The target is a bacterial RiboL-PSP-HEPN domain-containing protein.

Target sequence: MKTLERRFEAAMRSPTPEEAVYFSKLATLEYCGWIEENFDMIVRRLVKPKLKTPDYKNMLETRIIGNNFGFDYKKNFRPMLTSAVGIKNMETIEIYLKSSGQFEIFVSELESIKQHRDNAAHTWIDGPTKTYPSPSVILSKFNTLFPIVKQIYAEVRRL

Starting binder sequence: MTLTEVAERFRKKVDSLSDEQKKELVSNFKFVARLQGVDFNPDLSGDYKKEILEFLDLMEGNELKNEEFVISMLEFLLEVNQ

In silico complex, binder last:
């Protein structure tokens, strides 16, 4: 008899249609959670080591990070980063992203995966069939987004 | 960097990290392990150092679906926690 671990691994390689949807949905939701946590982590690391008082550390956690839900560029990421680094520095970063050709890619990737996240959260809305990016497509999206996130972090640190 | 090199740098750094930094790492590691198909079920209310070290052992001890992905994630996580 195969162990439960071996049975799970075999299912991952040759899933039924229902299992394939489940794994794709899980990968999509976990990637979205990673994006949100990663944006929070970046802001935290850029600012928190420079803060001296508990009140301002608490303000970062509650008013800047804690009040920001999601990863839409204009509604979530830009306001949060602006609050952390100042409007002039944020303008500098956005100009850099636009001039380096990364801005539209960054915004479109966030919007694309947000649509899949919203679909995954409301599976009953769109009827009997719903598709999600496979784990391999999620990895490809990560490989497009991740270099831009790393560059934003590096550029903010230079300021 | 190789997987062994980045894992060793994390092992040397773990004691200098805050509990908040360690918790963030464990959360990121859960995502990495999920995409690799490696069984890593950390206790996010527990001993974060133990979970970090366990994850590094798992990555080095398993055949990974995409080693470059793991290395890239670990390199970034190392950079933001310097």
């Amino acid at each position: 008899m195969k162990t439960l671990e071996r049975r799970f691994e075999a299912a991952m390689r040759s899933p039924t249609p229902e299992e394939a949807v489940y794994f794709s949905k899980l990968a999509t939701l976990e990637y979205c959670g990673w994006i949100e946590e990663n944006f929070d982590m970046i802001v935290r690391r850029l600012v928190k080591p420079k803060l001296k008082t508990p009140d301002y550390k608490n303000m970062l956690e509650t008013r800047i990070i804690g009040n920001n839900f999601g990863f839409d560029y204009k509604k979530n990421f830009r306001p949060m980063l602006t609050s952390a680094v100042g409007i002039k520095n944020m303008e500098t970063i956005e100009i850099y992203l636009k001039s380096s050709g990364q801005f539209e890619i960054f915004v479109s990737e966030l919007e694309s995966i947000k649509q899949h996240r919203d679909n995954a959260a409301h599976t009953w809305i769109d009827g009997p069939t719903k598709t999600y990016p496979s784990p391999s497509v999620i990895l490809s999206k990560f490989n497009t987004l991740f270099p831009i996130v790393k560059q934003i972090y590096a550029e903010v640190r230079r300021l | 960097m190789t997987l062994t090199e980045v894992a060793e740098r994390f092992r040397k750094k773990v004691d200098s990290l805050s509990d908040e930094q360690k918790k963030e790492l464990v959360s990121n590691f859960k995502f990495v392990a999920r995409l690799q198909g490696v069984d890593f079920n950390p206790d996010l209310s527990g001993d974060y150092k133990k979970e970090i070290l366990e994850f590094l052992d798992l990555m080095e001890g398993n055949e990974l679906k995409n080693e470059e992905f793991v290395i890239s994630m670990l390199e970034f996580l190392l950079e933001v926690n310097q």

All structures here are computed, and every gain, loss or tie in binding is a prediction rather than a measurement.

What happens when E20Y, F31Y and S72R are made together in the starting binder?

Result: Computed binding goes down sharply, and the variant cannot be placed reliably on the target. In the starting design, binder Glu20 forms salt bridges with the target's Arg44, Arg45 and Lys48, Phe31 rests against target Tyr31, Trp34 and Phe142, and Ser72 grazes target Phe146. Lost charge pairing, an added hydroxyl or a bulky arginine could each be responsible.

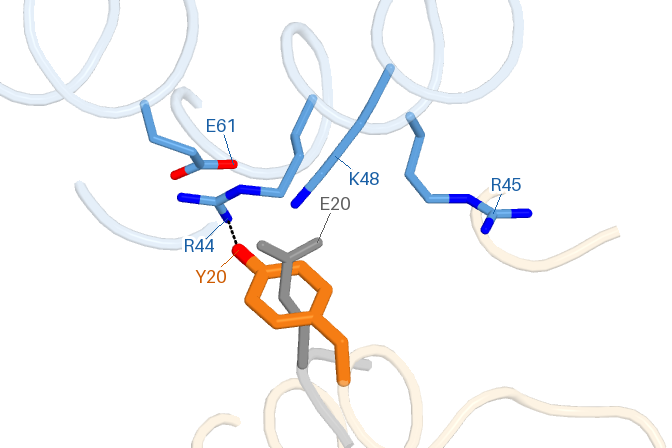
E20Y near target Arg44, Arg45, Lys48 and Glu61, with the old side chain in gray, the new one in orange and target residues in blue. Here and below, any dashes link polar atoms that lie close in one sampled model; the text follows the consensus of the predictions, so the two can differ.

How does the combination of E20A, F31W and E79Y fare?

Result: Predicted binding is greatly reduced, with no dependable model of the complex. Alanine removes the charge at binder position 20, and tyrosine replaces Glu79, which lies against target Tyr153. Tryptophan may be too large for the aromatic site around binder Phe31, but its effect cannot be separated from the others.

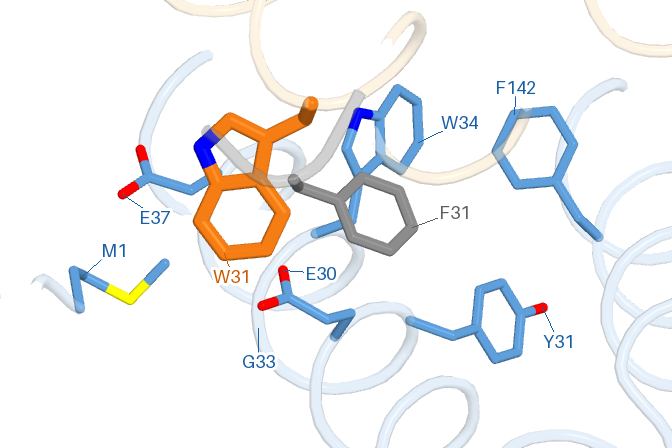
F31W with target Glu30, Tyr31, Trp34 and Phe142.

What about E20D with F31Q?

Result: The pair is predicted to destabilize the complex severely, leaving its arrangement uncertain. Aspartate keeps the charge at binder position 20 on a shorter side chain, while glutamine puts a polar amide among the target's aromatic rings. Loss of the Phe31 ring is a plausible cause, though neither change is tested alone.

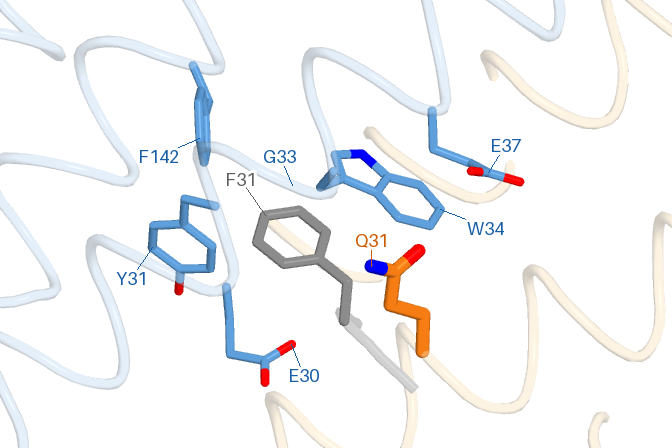
F31Q with target Tyr31, Trp34 and Phe142.

What comes of pairing E20Q with Q21E?

Result: Computed binding goes up, and this variant becomes the best design so far. The negative charge moves one place along the binder's second helix. Gln20 gives up the salt bridges and only brushes target Arg44, Glu21 just reaches target Arg45, and the backbone of binder Val80 gains a hydrogen bond to Arg45. Relieving repulsion between the old Glu20 and target Glu61 may help, and the original salt bridges appear dispensable.

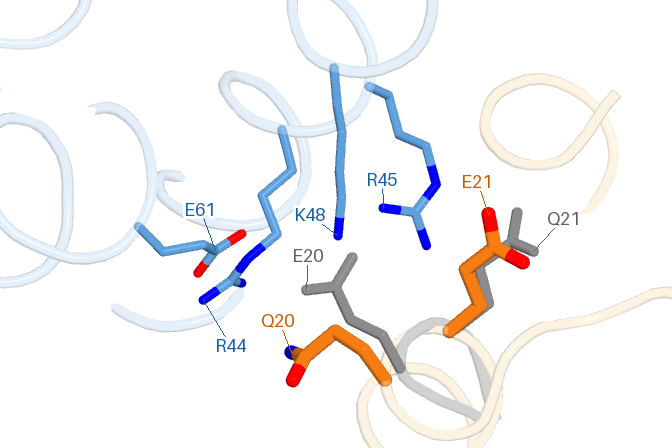
E20Q and Q21E beside target Arg44, Arg45, Lys48 and Glu61.

With those two changes carried forward, what do F76Y and N81Q do?

Result: Predicted binding is reduced. Binder Phe76, in the fourth helix, nestles among target Ile42, Phe146, Lys150 and Tyr153. Tyr76 leaves Ile42 and Tyr153 and hydrogen-bonds to target Asn38, which loses its bond to binder Asn28. Gln81 also lacks the hydrogen bond that Asn81 makes to target Arg45. The new polar contact apparently fails to repay these losses.

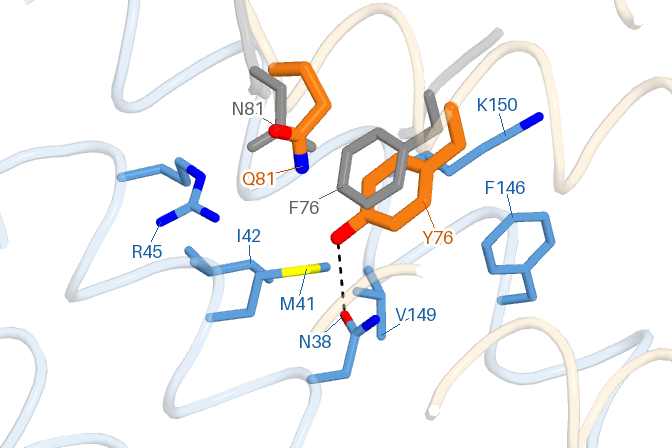
F76Y and N81Q with target Asn38, Ile42, Arg45, Phe146 and Lys150.

How does the binder respond to L35F plus F76S?

Result: Computed binding falls steeply, and no trustworthy complex emerges. Binder Leu35 sits against target Leu139 and Phe142, where a larger ring might crowd the fit. Serine at position 76 would leave the largely hydrophobic site around Phe76 mostly empty. Either change could account for the drop.

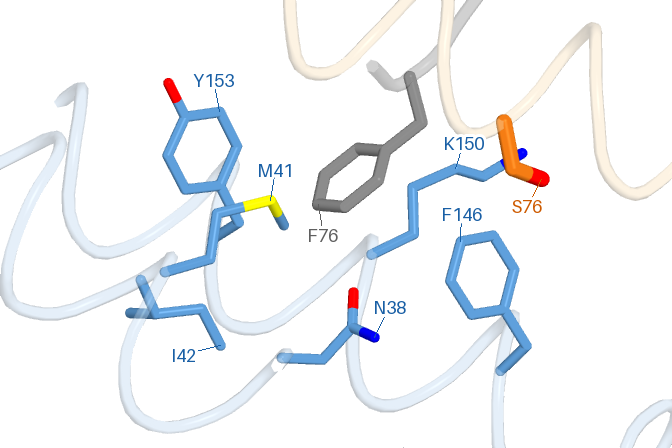
F76S with target Ile42, Phe146, Lys150 and Tyr153.

What is the effect of V80Q alone?

Result: It is predicted to destabilize the complex. Binder Val80 touches target Met41 and Tyr153. Glutamine keeps Tyr153 and the backbone bond to target Arg45 and adds a hydrogen bond to target Asn38, but lets go of Met41. Binder Phe76 and Leu77 also lose their contacts with target Ile42 and Met41, respectively, suggesting that a polar residue here loosens the whole nonpolar cluster.

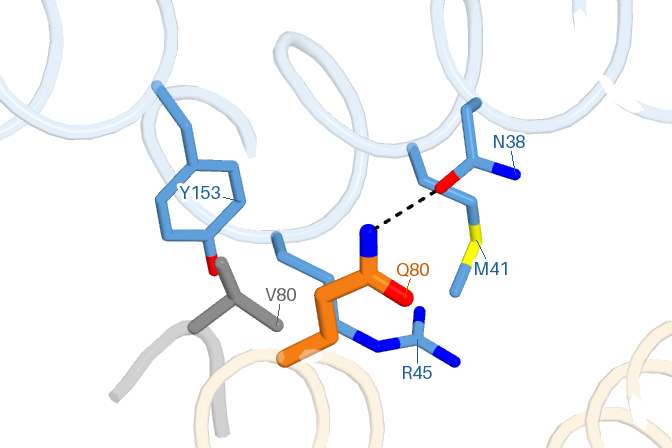
V80Q among target Asn38, Met41, Arg45 and Tyr153.

What does G37V do in the loop after the binder's second helix?

Result: Predicted binding is much reduced, and the binder's position becomes uncertain. Gly37 has no steady contact with the target, so lost contacts do not explain this. Glycine can adopt backbone angles that valine cannot, and the loop may depend on that freedom.

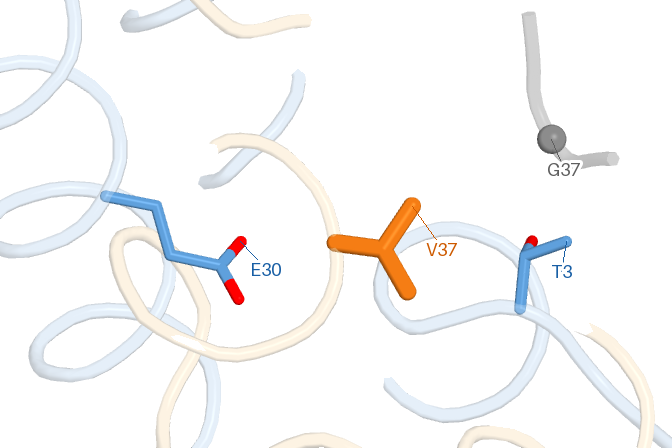
G37V laid onto the earlier design's pose, near target Thr3 and Glu30.

How does Q20W compare with the best design so far?

Result: Computed binding goes down. Tryptophan at binder position 20 lies against target Arg44, which glutamine only skims. Aromatic rings often pair well with arginine, so the contacts do not explain the decline.

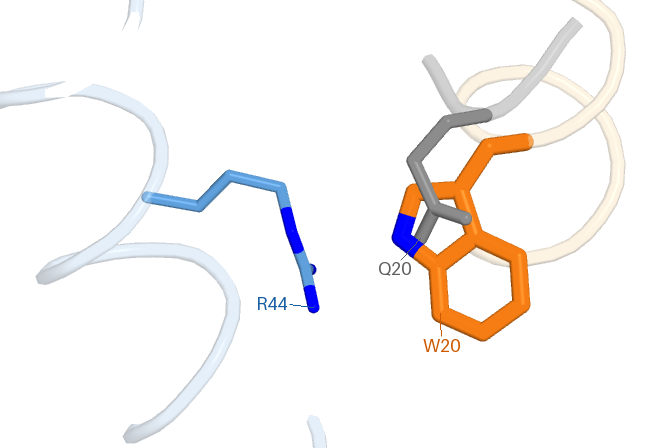
Q20W next to target Arg44.

And S72E, in the binder's fourth helix?

Result: Predicted binding is essentially unchanged, and the change is not kept. Binder Ser72 hydrogen-bonds to target Lys150, whereas glutamate makes only glancing contact with Lys150 and Phe146. The opposite charges form no salt bridge in this model.

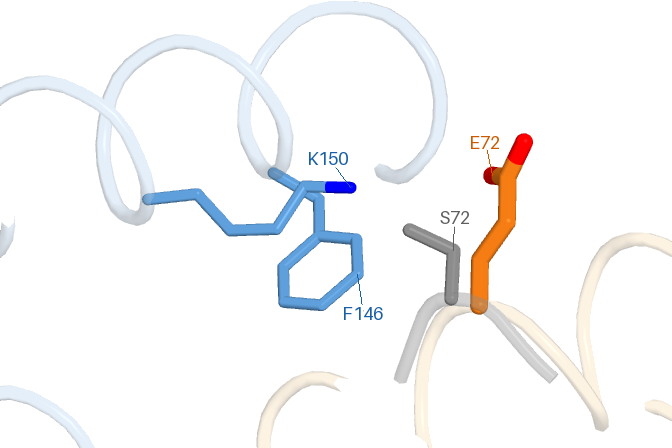
S72E beside target Phe146 and Lys150.

What follows from F76L?

Result: Computed binding drops heavily, with no reliable placement of the binder. Leucine is still hydrophobic, but it lacks the broad ring with which binder Phe76 spans target Ile42, Phe146, Lys150 and Tyr153. As the only change, it suggests that this site needs phenylalanine's size and shape as well as a nonpolar surface.

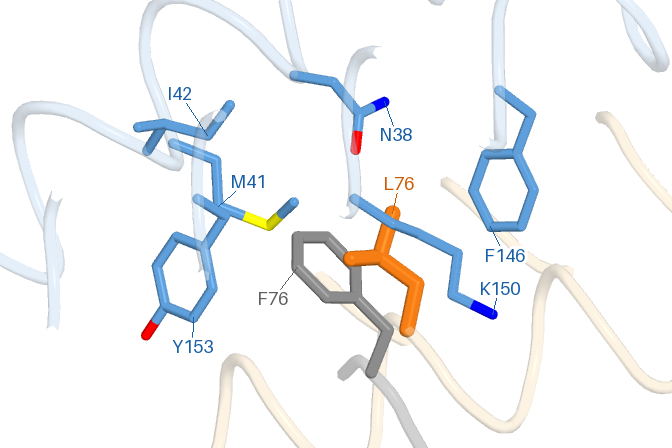
F76L with target Ile42, Phe146, Lys150 and Tyr153.

What happens with R34Y?

Result: Computed binding stays about level, so Arg34 remains. This arginine in the binder's second helix forms a salt bridge with target Glu30. Tyrosine instead leans on target Leu26 and Ala27 and hydrogen-bonds to the Ala27 backbone, apparently an even trade.

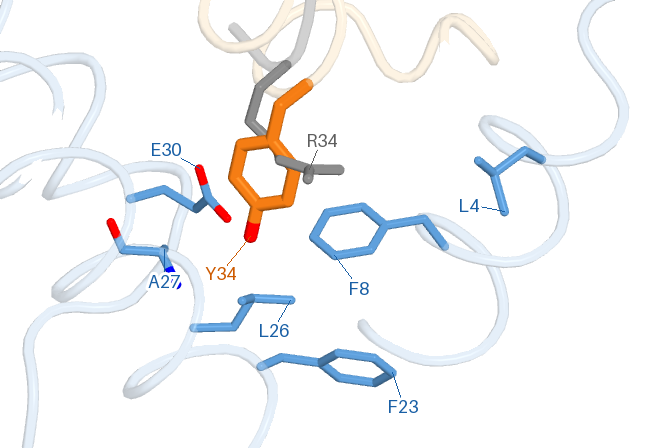
R34Y near target Leu26, Ala27 and Glu30.

What do D39T, L64M and F69I do together?

Result: Predicted binding is greatly improved, and all three changes enter the best design so far. Binder loop residue Asp39 has no steady target contact, but Thr39 touches target Glu5 and hydrogen-bonds to target Glu9 through both backbone and side chain. Removing a negative charge plausibly lets the loop approach these acidic residues.

In the fourth helix, Ile69 settles against target Leu139 and Phe142, whereas Phe69 in the preceding best design only grazes target Asn143. Position 64 stays clear of the target, and binder Met73 loses contact with target Trp34. The contacts point to positions 39 and 69, but no variant isolates either.

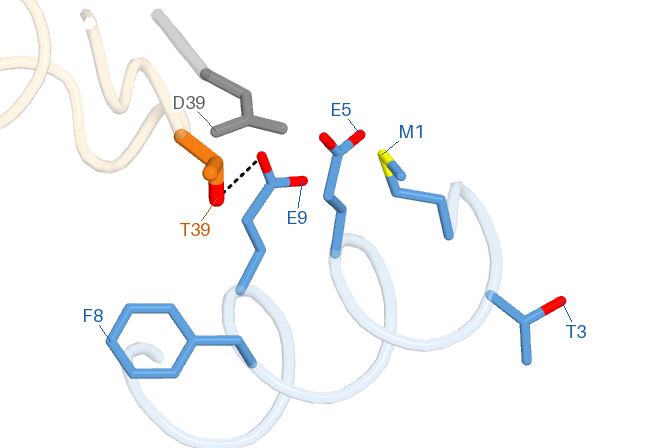
D39T near target Glu5, Phe8 and Glu9.

On this new background, what does M73Y do?

Result: Predicted binding is about the same, and Met73 stays. Tyrosine keeps methionine's contacts with target Phe142 and Phe146 and adds hydrogen bonds to target Trp34 and Asn38. Binder Glu54 also gains a salt bridge to target Arg7. However, binder Gln20, Glu21 and Glu24 lose close contact with target Arg44, Arg45 and Met41, respectively, which may cancel the gains.

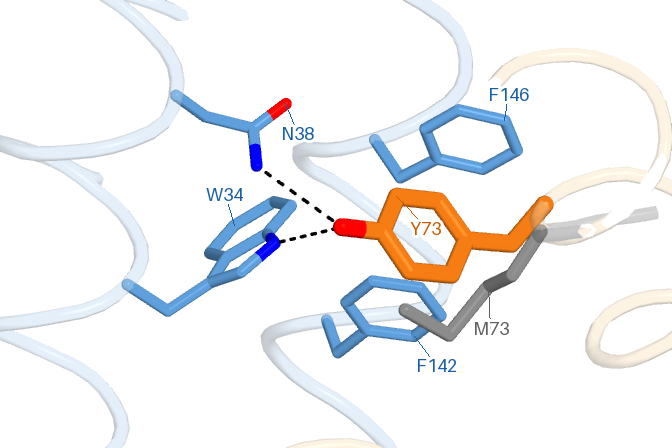
M73Y among target Trp34, Asn38, Phe142 and Phe146.

How do S27D, T39P and V80I fare as a set?

Result: They are predicted to destabilize the complex. Binder Asp27 brings a negative charge up against target Glu37. Pro39, with neither a backbone NH nor a hydroxyl, loses threonine's hydrogen bonds to target Glu9. Ile80 extends valine's contacts to target Ile42 and Arg45, though binder Glu79 slips off target Tyr153. Repulsion and the lost hydrogen bonds are the likelier causes, and isoleucine's own effect is unknown.

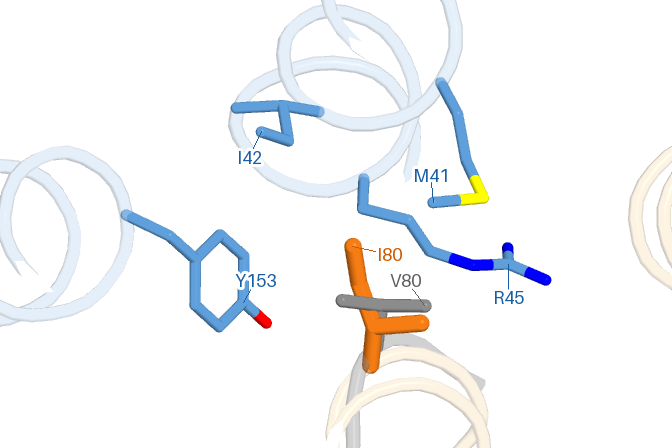
V80I with target Met41, Ile42, Arg45 and Tyr153.

What does E24P do within the binder's second helix?

Result: Computed binding goes up, making this the best design so far. Glu24 touches target Met41 and forms salt bridges with target Arg44 and Arg45. Proline gives up the bridges and sits against target Glu37 and Met41, and the binder shifts. Its Glu21 now pairs with target Lys48, Gln20 meets target Glu61, and Phe31 reaches target Ile138, while Thr39 leaves target Glu5. Proline often strains a helix, but here the repositioning seems to outweigh any cost.

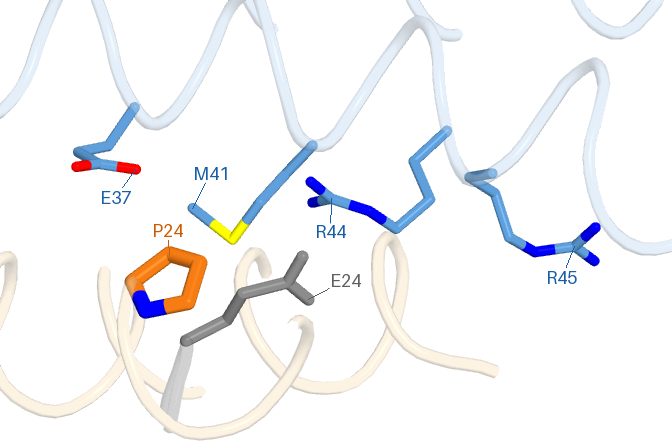
E24P with target Glu37, Met41, Arg44 and Arg45.

With Pro24 in place, what comes of F40W and S72E?

Result: Predicted binding holds roughly steady, and neither change is kept. Binder Glu72 now forms a salt bridge with target Lys150. In the loop, however, Trp40 loses Phe40's contact with target Phe8, and the backbone hydrogen bonds from binder Thr39 and Asn41 to target Glu9 and Arg7 disappear. Gains and losses may offset each other.

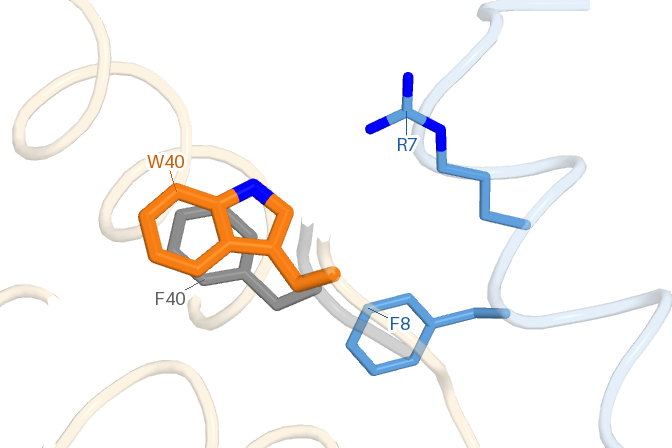
F40W near target Arg7 and Phe8.

What is the effect of F31E?

Result: Predicted binding is sharply reduced. Binder Phe31 fits among target Glu30, Tyr31, Trp34, Ile138 and Phe142. Glutamate stays close against only Trp34 and brings a like charge near Glu30, while binder Pro24 and Arg34 lose contact with target Glu37 and Leu26. This lone change supports the inference that the site needs a nonpolar ring.

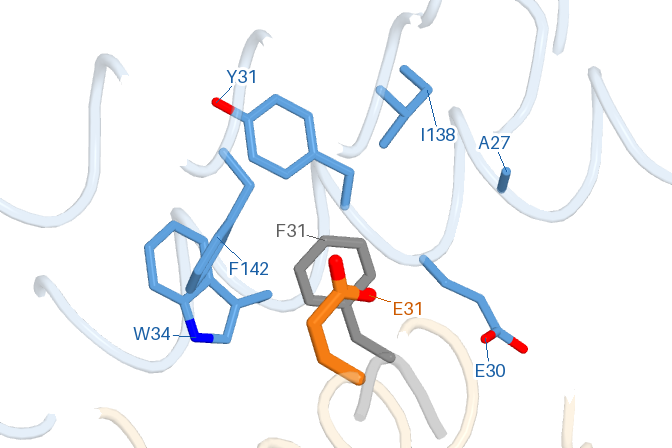
F31E with target Glu30, Tyr31, Trp34, Ile138 and Phe142.

The best design overall carries E20Q, Q21E, E24P, D39T, L64M and F69I. Its predicted binding is far better than that of the starting design, and its interface is modelled with confidence.

Final binder sequence: MTLTEVAERFRKKVDSLSDQEKKPLVSNFKFVARLQGVTFNPDLSGDYKKEILEFLDLMEGNEMKNEEIVISMLEFLLEVNQ

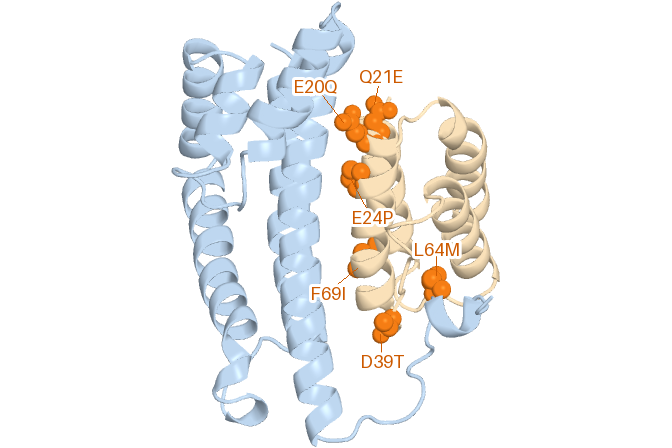
The whole final complex, with the target in pale blue, the binder in pale orange and the side chains that differ from the start as orange spheres.

What does this target want from a binder?

The predictions favor phenylalanine at binder positions 31 and 76, the first against target Tyr31, Trp34, Ile138 and Phe142, the second against target Ile42, Phe146, Lys150 and Tyr153. Every variant replacing either one lowers computed binding, though only F31E and F76L are tested alone. Nonpolar binder residues surround these anchors: Leu35, Ile69 and Met73 near target Phe142, and Leu77 and Val80 at target Met41.

In the binder's loop, the models favor keeping Gly37, with an uncharged Thr39 and with Asn41 bonding backbone to backbone with target Glu9 and Arg7, and Phe40 against target Phe8. Along the second helix, they prefer Gln20, Glu21 and Pro24 to the original residues and their salt bridges. Binder positions 34, 72 and 73 tolerate some substitution without a predicted gain.

The predictions argue against placing acidic side chains beside target Glu30 and, less certainly, Glu37, against tryptophan at binder position 20, and against trading a snug nonpolar contact for a hydrogen bond.